# Reading a nanobody interface on a helicase domain

A proline sits at the centre of this site, on the loop that links a helix to a strand, and several binder side chains crowd around it. It belongs to a DEAD/DEAH box helicase family protein from Bacillota, a member of a family that uses ATP to remodel nucleic acids. The binder is a nanobody, and both chains are numbered sequentially as shown.

Target sequence: MSKSVIQGNIAASATARGNRVLFIVHRKELCQQITNTFAACGVDFSLCTVGMVQTVCRRLAKTPEPKLILVDEAHHILSQSYLSILQHFPGAVVLGFTATPQRMNEGGLGA

Starting binder sequence: QVQLVESGGGLVQAGGSLRLSCAASGSILNILAEGWYRQAPGKQRELVAAINTDGGTKYADSVKGRFTISRDNAKNTVYLQMNSLKPGDTAVYYCNLKTLLASRSRRYWGQGTQVTVSS

A model of the two together, with the target as the first chain:
């Protein structure tokens, strides 16, 4: 199961329970692809925000309060822009995703 | 290991005040938030107040204007000043520390301190 489908299933389960999700990506071009995958997984987008880290960190007051923050490519999660988001929402659970559980995400051991 | 020890709870008349303290000890890295939660019998635990590392604060609507959270960095201690107490504030109050560990949040809880407000 791909990383984005795993993330989407987590977000779908959370929104189905009425929990607001904030999904953080590091690059703007990923936002549309992630949104499409999440829609296919059944995410309720009335309760889910997909945002680029640089945009969200500058617009914290306008960001709906999440119960769950999912962080894509979390190897930079200790940087100031990420930390400012995570610190702003004290009630949220944080779940960061680093290297994919598929062994060789750059080239894979699969087919 | 992180340990949180609450103090300052007790029995107080409505309109009175209490000050809760939470002393933190141990290896504390990558703090996201510190705060107070409360749980009344038969109810879910709810956030009362939180403070982040730059001093920003958040409060539950039911306590705004009556409760104040503050932090003494030298003592690694977080305080909750509770004024104009009402019987509806009766609950066990829990200190909470949220950290970031291996790209995931982790919460530490104190054992709780009882606050009872009589009419």
């Amino acid at each position: 199961m791909s990383k984005s489908v795993i993330q989407g299933n987590i977000a779908a389960s959370a929104t189905a329970r009425g929990n607001r999700v904030l999904f953080i990506v590091h690059r703007k071009e990923l936002c549309q692809q992630i949104t499409n995958t999440f829609a296919a997984c059944g995410v309720d987008f009335s309760l889910c925000t997909v945002g680029m880290v640089q945009t969200v960190c500058r617009r914290l007051a306008k960001t709906p309060e999440p119960k769950l923050i999912l962080v894509d490519e979390a190897h930079h999660i200790l940087s100031q822009s990420y930390l400012s988001i995570l610190q702003h929402f004290p009630g949220a659970v944080v779940l960061g995703f680093t290297a994919t559980p598929q062994r060789m995400n750059e080239g894979g051991l699969g087919a | 290991q992180v340990q949180l020890v609450e103090s300052g709870g007790g029995l107080v008349q409505a309109g009175g005040s209490l000050r809760l303290s939470c002393a933190a000890s141990g290896s504390i890295l990558n703090i996201l938030a510190e705060g107070w939660y409360r749980q009344a019998p038969g109810k879910q635990r709810e956030l009362v107040a939180a403070i982040n590392t730059d001093g920003g604060t958040k409060y539950a609507d039911s306590v705004k204007g009556r409760f104040t959270i503050s932090r003494d960095n030298a003592k690694n201690t977080v305080y909750l000043q509770m004024n104009s107490l009402k019987p509806g504030d009766t609950a066990v109050y829990y200190c909470n520390l949220k950290t970031l560990l291996a790209s995931r949040s982790r919460r530490y809880w104190g054992q709780g301190t009882q606050v009872t407000v009589s009419s």

Every structure and outcome here is computed by a prediction model; none has been tested at the bench.

The proline is target Pro90. In the starting model, binder Ala33, Ala50, Lys58 and Lys98 all contact it. Lys58 also forms a salt bridge with target Glu65, and CDR3 runs along the target strand from Val93 to Gly96. Each candidate below changes the best design so far, the parent.

## CDR1 and CDR3 at the target strand

Candidate 1 has two substitutions: valine in place of Ile31 in CDR1 and glycine in place of Ser105 in CDR3. How does it fare?

Prediction: the pair is strongly deleterious, and the parent stays. In the parent, Ile31 has only slight contact with target Gln87, while Ser105 pairs backbone to backbone with target Val94 and adds a side-chain hydrogen bond to that residue's backbone. The candidate has no reliable pose to compare. Glycine has no side chain to make the second bond, which may contribute, but the two changes are not separated.

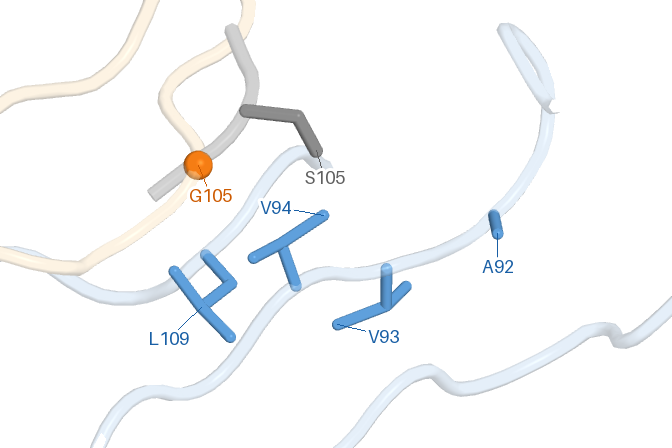
Glycine in place of Ser105: old side chain gray, new one orange, and target residues Ala92, Val93, Val94 and Leu109 blue. Only one of the repeated predictions is pictured each time, with dashes for its possible hydrogen bonds; some don't hold up in repeat predictions, and the text doesn't count them.

Candidate 2 puts serine in place of Leu29 in CDR1 and threonine in place of Ser103 in CDR3. Better or worse?

Prediction: it ranks better and becomes the parent, carrying Ser29 and Thr103 forward. Residue 29 has no steady target contact before or after. Residue 103 keeps its backbone pairing with target Gly96 and its contacts with Ile77 and Gly96, then gains contact with Ala74 and a side-chain hydrogen bond to the Gly96 backbone. Threonine's extra methyl plausibly helps fill this spot, though the share owed to Ser29 is unknown.

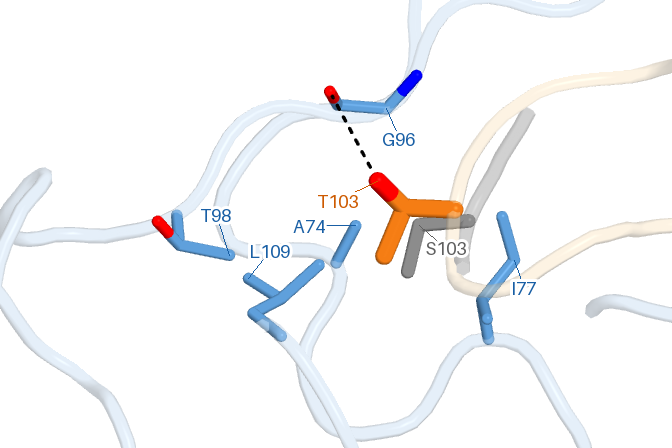
Threonine in place of Ser103, with target residues Ala74, Ile77, Gly96, Thr98 and Leu109.

## The helix and the turn after it

Candidate 3 combines asparagine in place of Leu100 with glycine in place of Ala102, both in CDR3. What follows?

Prediction: the modelled interface deteriorates badly, so the parent stays. Parent Leu100 packs against target Ile77 and Leu86; Ala102 makes only light contact with Ile77 and Leu109. The candidate's placement is too uncertain to read. Asparagine is a polar replacement in a greasy setting, a likely problem, but this pair alone cannot assign the loss.

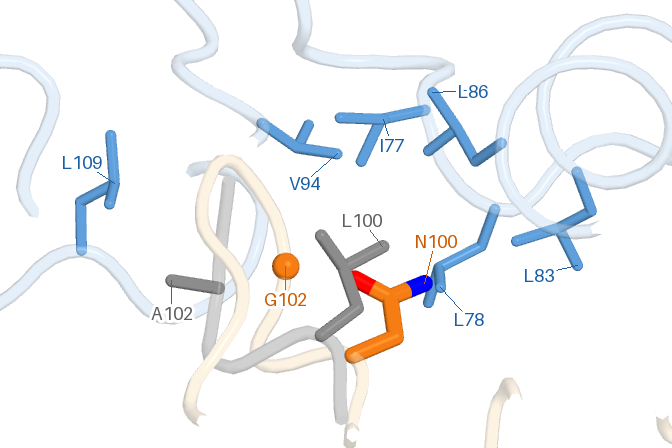
Asparagine in place of Leu100 and glycine in place of Ala102, laid onto the earlier design's pose, with target residues Ile77, Leu78, Leu83, Leu86, Val94 and Leu109.

Candidate 4 places phenylalanine at Leu32 in CDR1 and valine at Lys98 in CDR3. Can the interface absorb both?

Prediction: no; it ranks far worse, and the parent is kept. Leu32 packs on target Leu86. Lys98 contacts Pro90 and its side chain hydrogen-bonds to the backbones of Phe89, Pro90 and Ala92. Valine cannot make those bonds, a probable cost, but the model offers no trustworthy pose and the effect of phenylalanine is not isolated.

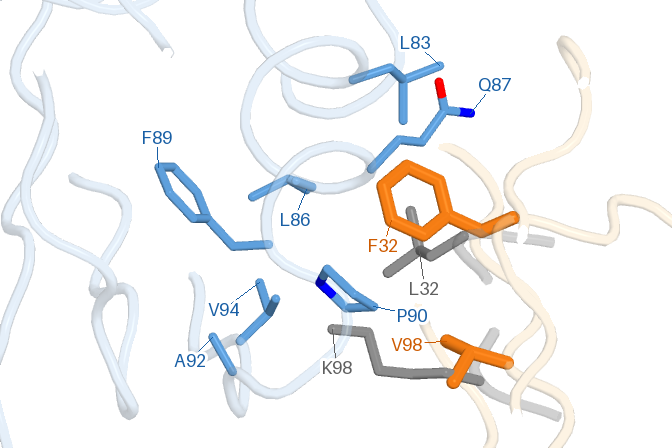
Valine in place of Lys98 and phenylalanine in place of Leu32, laid onto the earlier design's pose, with target residues Leu83, Leu86, Gln87, Phe89, Pro90, Ala92 and Val94.

Candidate 5 makes one substitution, asparagine in place of Leu32 in CDR1. What does it do?

Prediction: it is strongly deleterious, and the parent remains. The leucine's contact with target Leu86 is the one at stake, and confidence in the binding pose is lost. With nothing else changed, the loss belongs to this position; a polar side chain probably suits the hydrophobic neighbour poorly.

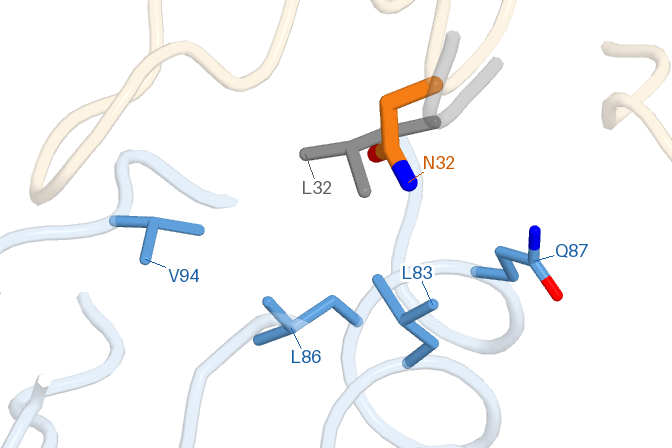
Asparagine in place of Leu32, with target residues Leu83, Leu86, Gln87 and Val94.

## CDR3 along the strand and beside Ile77

Candidate 6 changes two neighbours in CDR3, with histidine in place of Arg104 and alanine in place of Ser105. Is the strand contact preserved?

Prediction: the candidate is far inferior by the score, and the parent stays. Arg104 packs on target Leu95, while Ser105 holds Val94 through backbone pairing and a side-chain hydrogen bond. No dependable pose survives for comparison. Alanine, like the glycine of candidate 1, lacks the hydroxyl needed for the side-chain bond. That may matter, although a second substitution accompanies it both times.

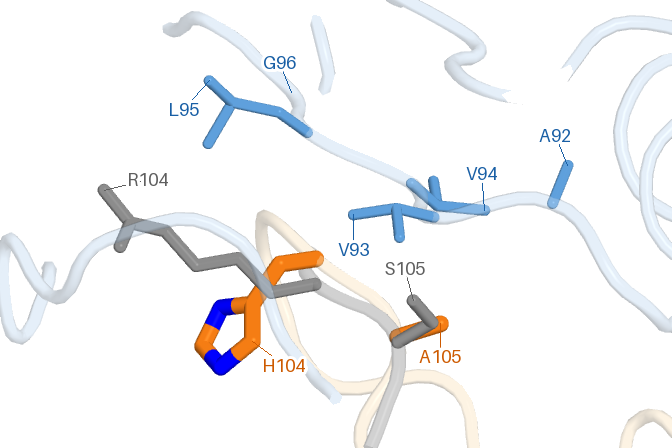
Alanine in place of Ser105 and histidine in place of Arg104, with target residues Ala92, Val93, Val94, Leu95 and Gly96.

Candidate 7 returns to CDR3 with only glycine in place of Ala102. Does this small trim matter?

Prediction: it is neutral, and the parent is unchanged. The light contact with target Ile77 persists and the one with Leu109 goes. So little side chain is removed that a small effect is reasonable. Since candidate 3 was built on this same parent, its large loss now points mainly to asparagine at position 100.

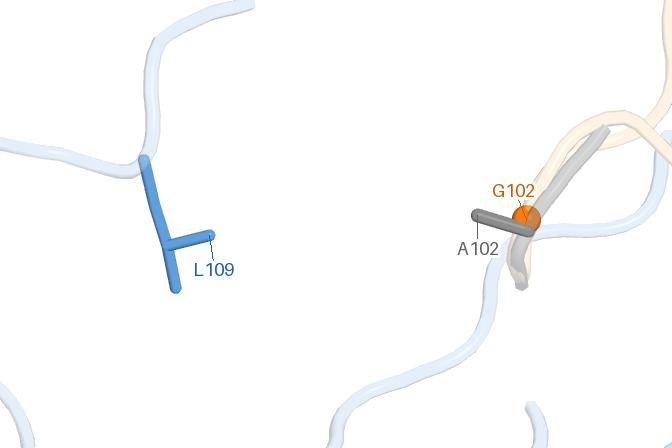
Glycine in place of Ala102, with target residue Leu109.

Candidate 8 swaps one hydrophobic residue for another: isoleucine in place of Leu100 in CDR3. Is that conservative enough?

Prediction: it ranks far worse, and the parent holds. Yet isoleucine still packs on target Ile77 and Leu86 and adds Val94. Elsewhere, binder Asn30 gains contact with Leu78, while Thr103 loses Ile77. These contacts do not explain so large a drop. The two side chains are equal in size but branch differently, so shape may matter here as well as greasiness.

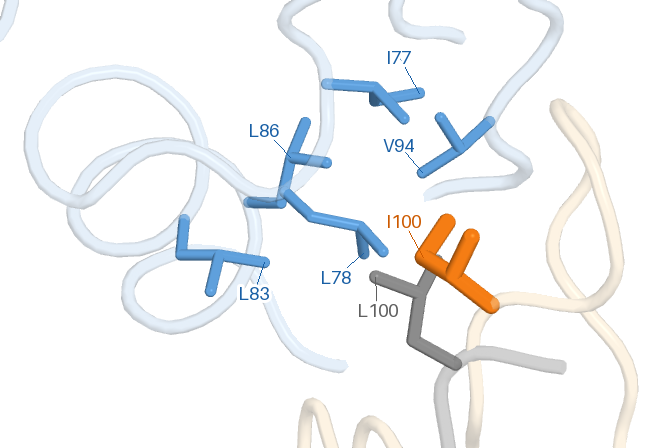
Isoleucine in place of Leu100, with target residues Ile77, Leu78, Leu83, Leu86 and Val94.

## Around Pro90 and Gln87

Candidate 9 introduces asparagine in place of Ala33 in CDR1. What does a polar side chain do here?

Prediction: it is beneficial, and Asn33 joins the parent. Alanine only packs on target Pro90; asparagine keeps that contact and adds a side-chain hydrogen bond to the backbone of Gln87. The added bond is the likely reason, as alanine's side chain can form none.

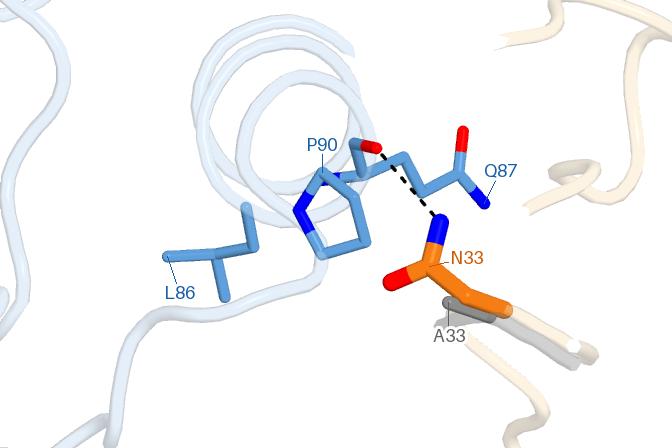
Asparagine in place of Ala33, with target residues Leu86, Gln87 and Pro90.

Candidate 10 places serine at Asn52 in CDR2 and phenylalanine at Arg107 in CDR3. Does the pair help?

Prediction: the modelled interface improves, and both Ser52 and Phe107 carry forward. Residue 52 contacts target Gln87 before and after. At 107, arginine's side-chain hydrogen bond to the Pro90 backbone gives way to packing on Val93. A hydrophobic ring is a natural partner for valine, but the gain belongs to the pair until one change is tested alone.

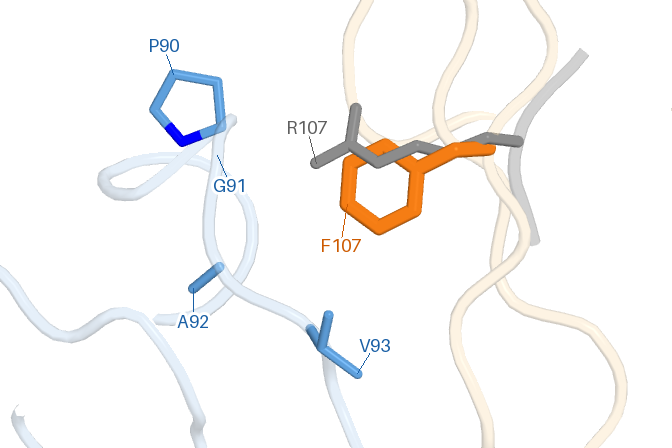
Phenylalanine in place of Arg107, with target residues Pro90, Gly91, Ala92 and Val93.

Candidate 11 has serine in place of Leu100 in CDR3. Does the newer parent tolerate it?

Prediction: it does not; the substitution is strongly deleterious and the parent stays. Leucine's packing on target Ile77 and Leu86 is again at risk, and the pose is no longer credible. Serine is smaller and polar, so it probably cannot replace that hydrophobic contact.

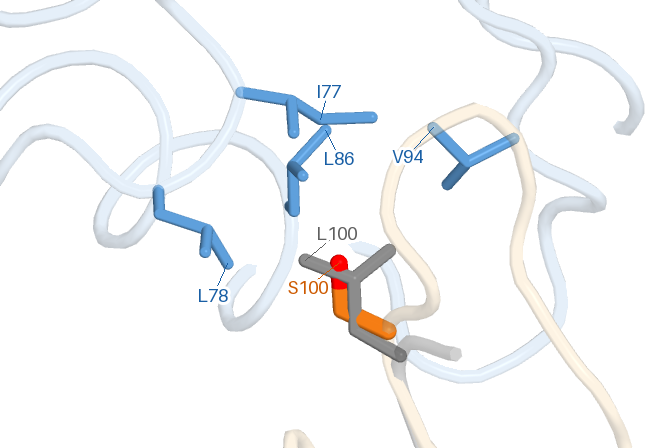
Serine in place of Leu100, with target residues Ile77, Leu78, Leu86 and Val94.

Candidate 12 puts threonine in place of Ser52 in CDR2. Is the extra methyl useful?

Prediction: the effect is neutral, so the parent keeps serine. Both residues pack on target Gln87, and the unchanged contact fits the unchanged ranking.

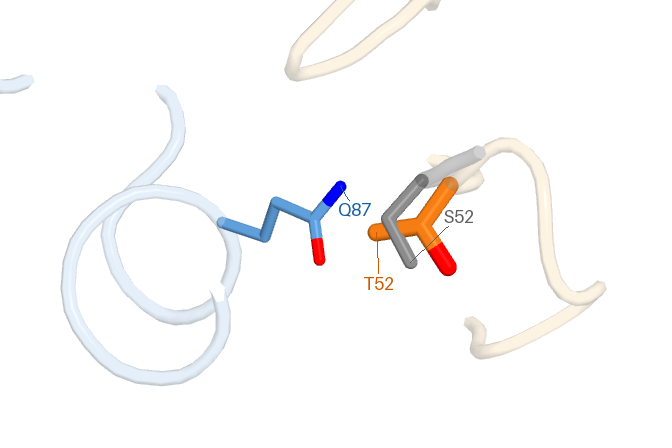
Threonine in place of Ser52, with target residue Gln87.

## The strand and its flanking loops

Candidate 13 sets isoleucine in place of Thr103 and histidine in place of Phe107, both in CDR3. What is the net result?

Prediction: it ranks worse, and the parent remains. Isoleucine keeps the backbone pairing with target Gly96 and adds contact with Leu109, but loses threonine's side-chain hydrogen bond. Histidine gives up packing on Val93 for slight contacts with Pro90, Gly91 and Ala92. Its greater polarity may be a handicap beside valine, though the pair leaves the blame shared.

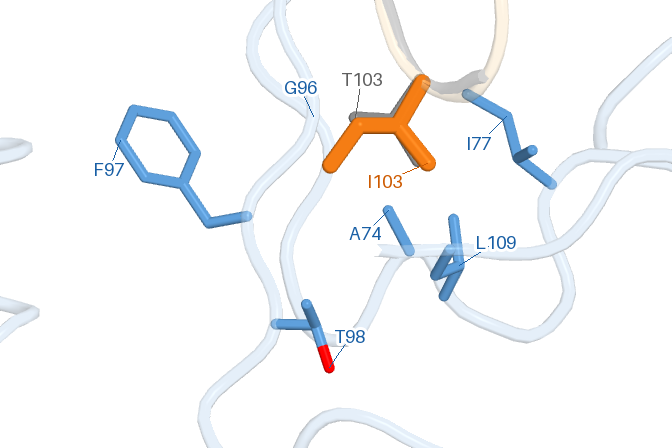
Isoleucine in place of Thr103, with target residues Ala74, Ile77, Gly96, Phe97, Thr98 and Leu109.

Candidate 14 uses tryptophan in place of Arg104 in CDR3. Does a large aromatic residue gain anything?

Prediction: the change is neutral, and the parent keeps arginine. Tryptophan retains contact with target Leu95, adds Gly96 and Leu109, and forms a side-chain hydrogen bond to the Gly96 backbone. Why these additions bring no predicted advantage is not evident from the contacts.

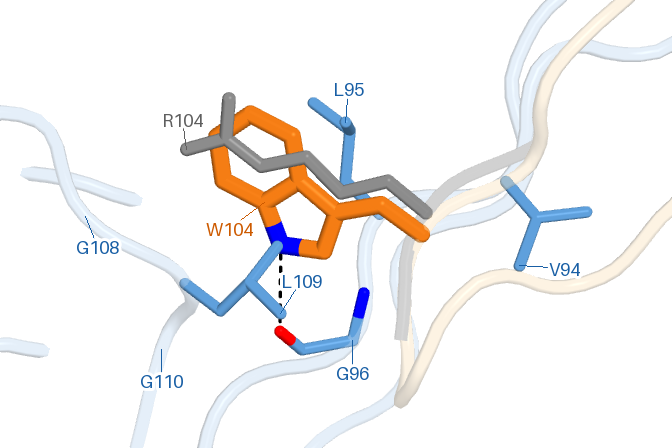
Tryptophan in place of Arg104, with target residues Val94, Leu95, Gly96, Gly108, Leu109 and Gly110.

Candidate 15 pairs tyrosine in place of Asp54 in CDR2 with leucine in place of Phe107 in CDR3. Which way does it go?

Prediction: it is inferior by the score, and the parent stays. Tyrosine turns aspartate's faint contact with target Gln87 into real packing, but leucine makes no steady contact where phenylalanine packed on Val93. Losing the larger aromatic side chain may outweigh the gain, if residue 107 is responsible.

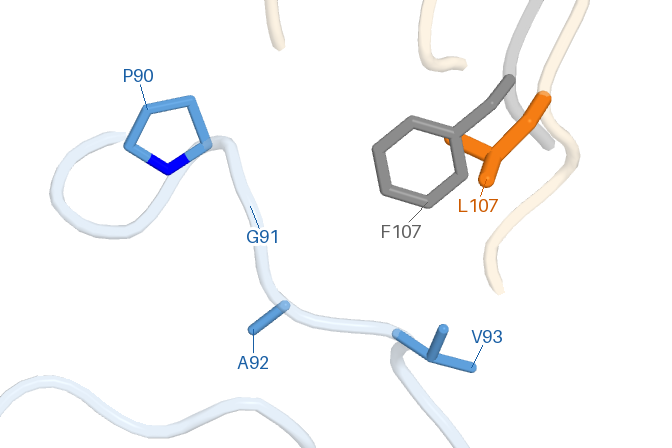
Leucine in place of Phe107, with target residues Pro90, Gly91, Ala92 and Val93.

Candidate 16 combines serine in place of Asp54 in CDR2 with isoleucine in place of Thr103 in CDR3. Does the pair shift the ranking?

Prediction: it is neutral, and the parent is retained. Serine touches target Gln87 as lightly as aspartate did. Isoleucine loses the side-chain bond to Gly96 but adds contacts with Met104 and Leu109, which may offset it. This hints that histidine at 107 caused much of candidate 13's loss, unless serine at 54 masks a cost.

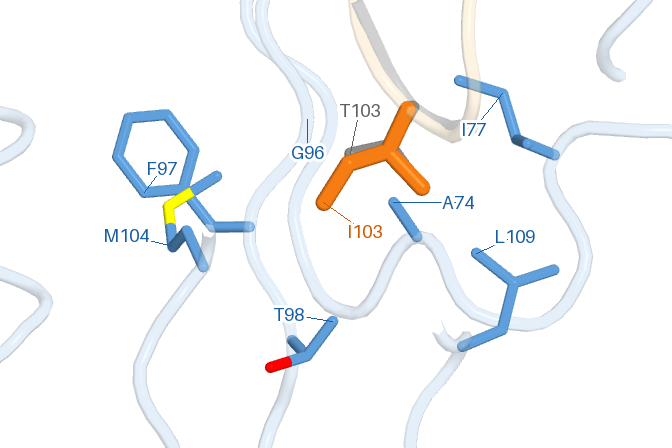
Isoleucine in place of Thr103, with target residues Ala74, Ile77, Gly96, Phe97, Thr98, Met104 and Leu109.

Candidate 17 places proline at Asn33 in CDR1 and tyrosine at Arg104 in CDR3. Can both positions change together?

Prediction: the interface deteriorates severely, and the parent stays. Asn33 packs on target Gln87 and Pro90 and bonds through its side chain to the Gln87 backbone; Arg104 packs on Leu95. The new pose cannot be trusted. Proline's side chain cannot make the lost hydrogen bond, a plausible contributor, but tyrosine's share is unresolved.

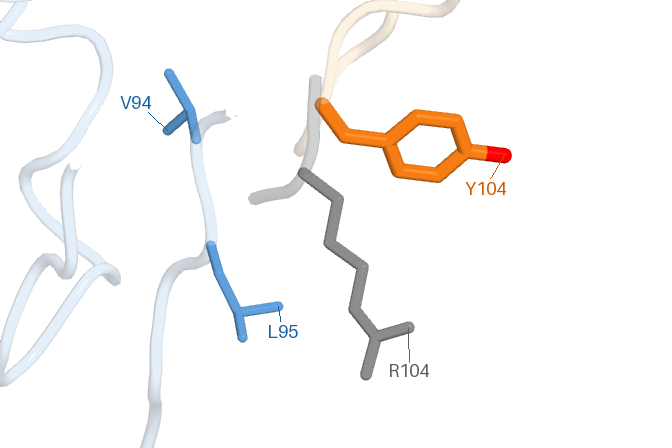
Tyrosine in place of Arg104, laid onto the earlier design's pose, with target residues Val94 and Leu95.

Candidate 18 isolates leucine in place of Phe107 in CDR3. Is this change harmful by itself?

Prediction: yes, it ranks worse, and the parent stands. Contact with target Val93 disappears, while binder Lys58 gains contact with His88 without making up the difference. Phenylalanine's larger aromatic surface seems to matter, and this one change is enough to account for a loss like candidate 15's.

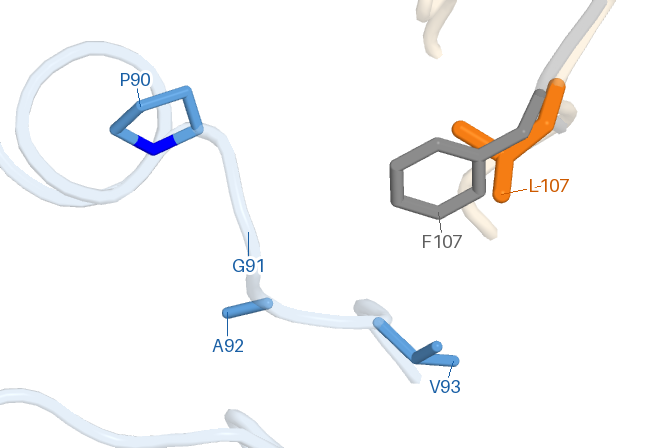
Leucine in place of Phe107, with target residues Pro90, Gly91, Ala92 and Val93.

## The best design

The parent left standing is the overall best: the starting binder with Ser29, Asn33, Ser52, Thr103 and Phe107. It is predicted to be far superior to the start, with a confident modelled interface.

Final binder sequence: QVQLVESGGGLVQAGGSLRLSCAASGSISNILNEGWYRQAPGKQRELVAAISTDGGTKYADSVKGRFTISRDNAKNTVYLQMNSLKPGDTAVYYCNLKTLLATRSRFYWGQGTQVTVSS

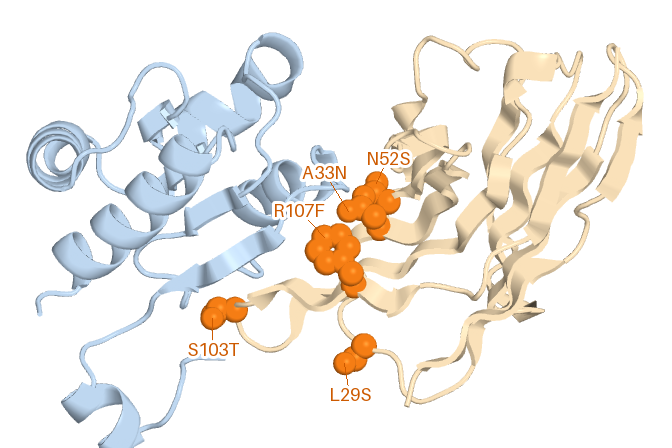
The whole final complex, target pale blue and binder pale orange, with side chains that differ from the start as orange spheres.

## What this target wants from a binder

The predictions favor leucine at binder positions 32 and 100, against the target's Leu86 and Ile77. Polar replacements there are strongly disfavored, and at 100 even isoleucine fails, so greasiness alone is not enough.

Around Pro90 and Gln87, they favor a small polar side chain at 33, where asparagine reaches the Gln87 backbone. Position 52 accepts serine or threonine. Lys98 bonds to the turn's backbone and is best kept, though its only replacement came with another change. Lys58, paired with Glu65, was never varied; its charge match is a sensible feature to preserve.

Along the strand, Ser105 looks valuable for its bonds to Val94, with the caution that both losses there involved paired substitutions. Threonine suits 103, and isoleucine may be tolerated. Position 104 accepts arginine or tryptophan. At 107, phenylalanine is favored beside Val93; leucine is worse, and histidine probably is too.

The broader lesson is to match hydrophobic side chains to the leucine, isoleucine and valine patches, and hydrogen-bonding ones to the exposed backbone, without assuming that more contacts mean a better prediction.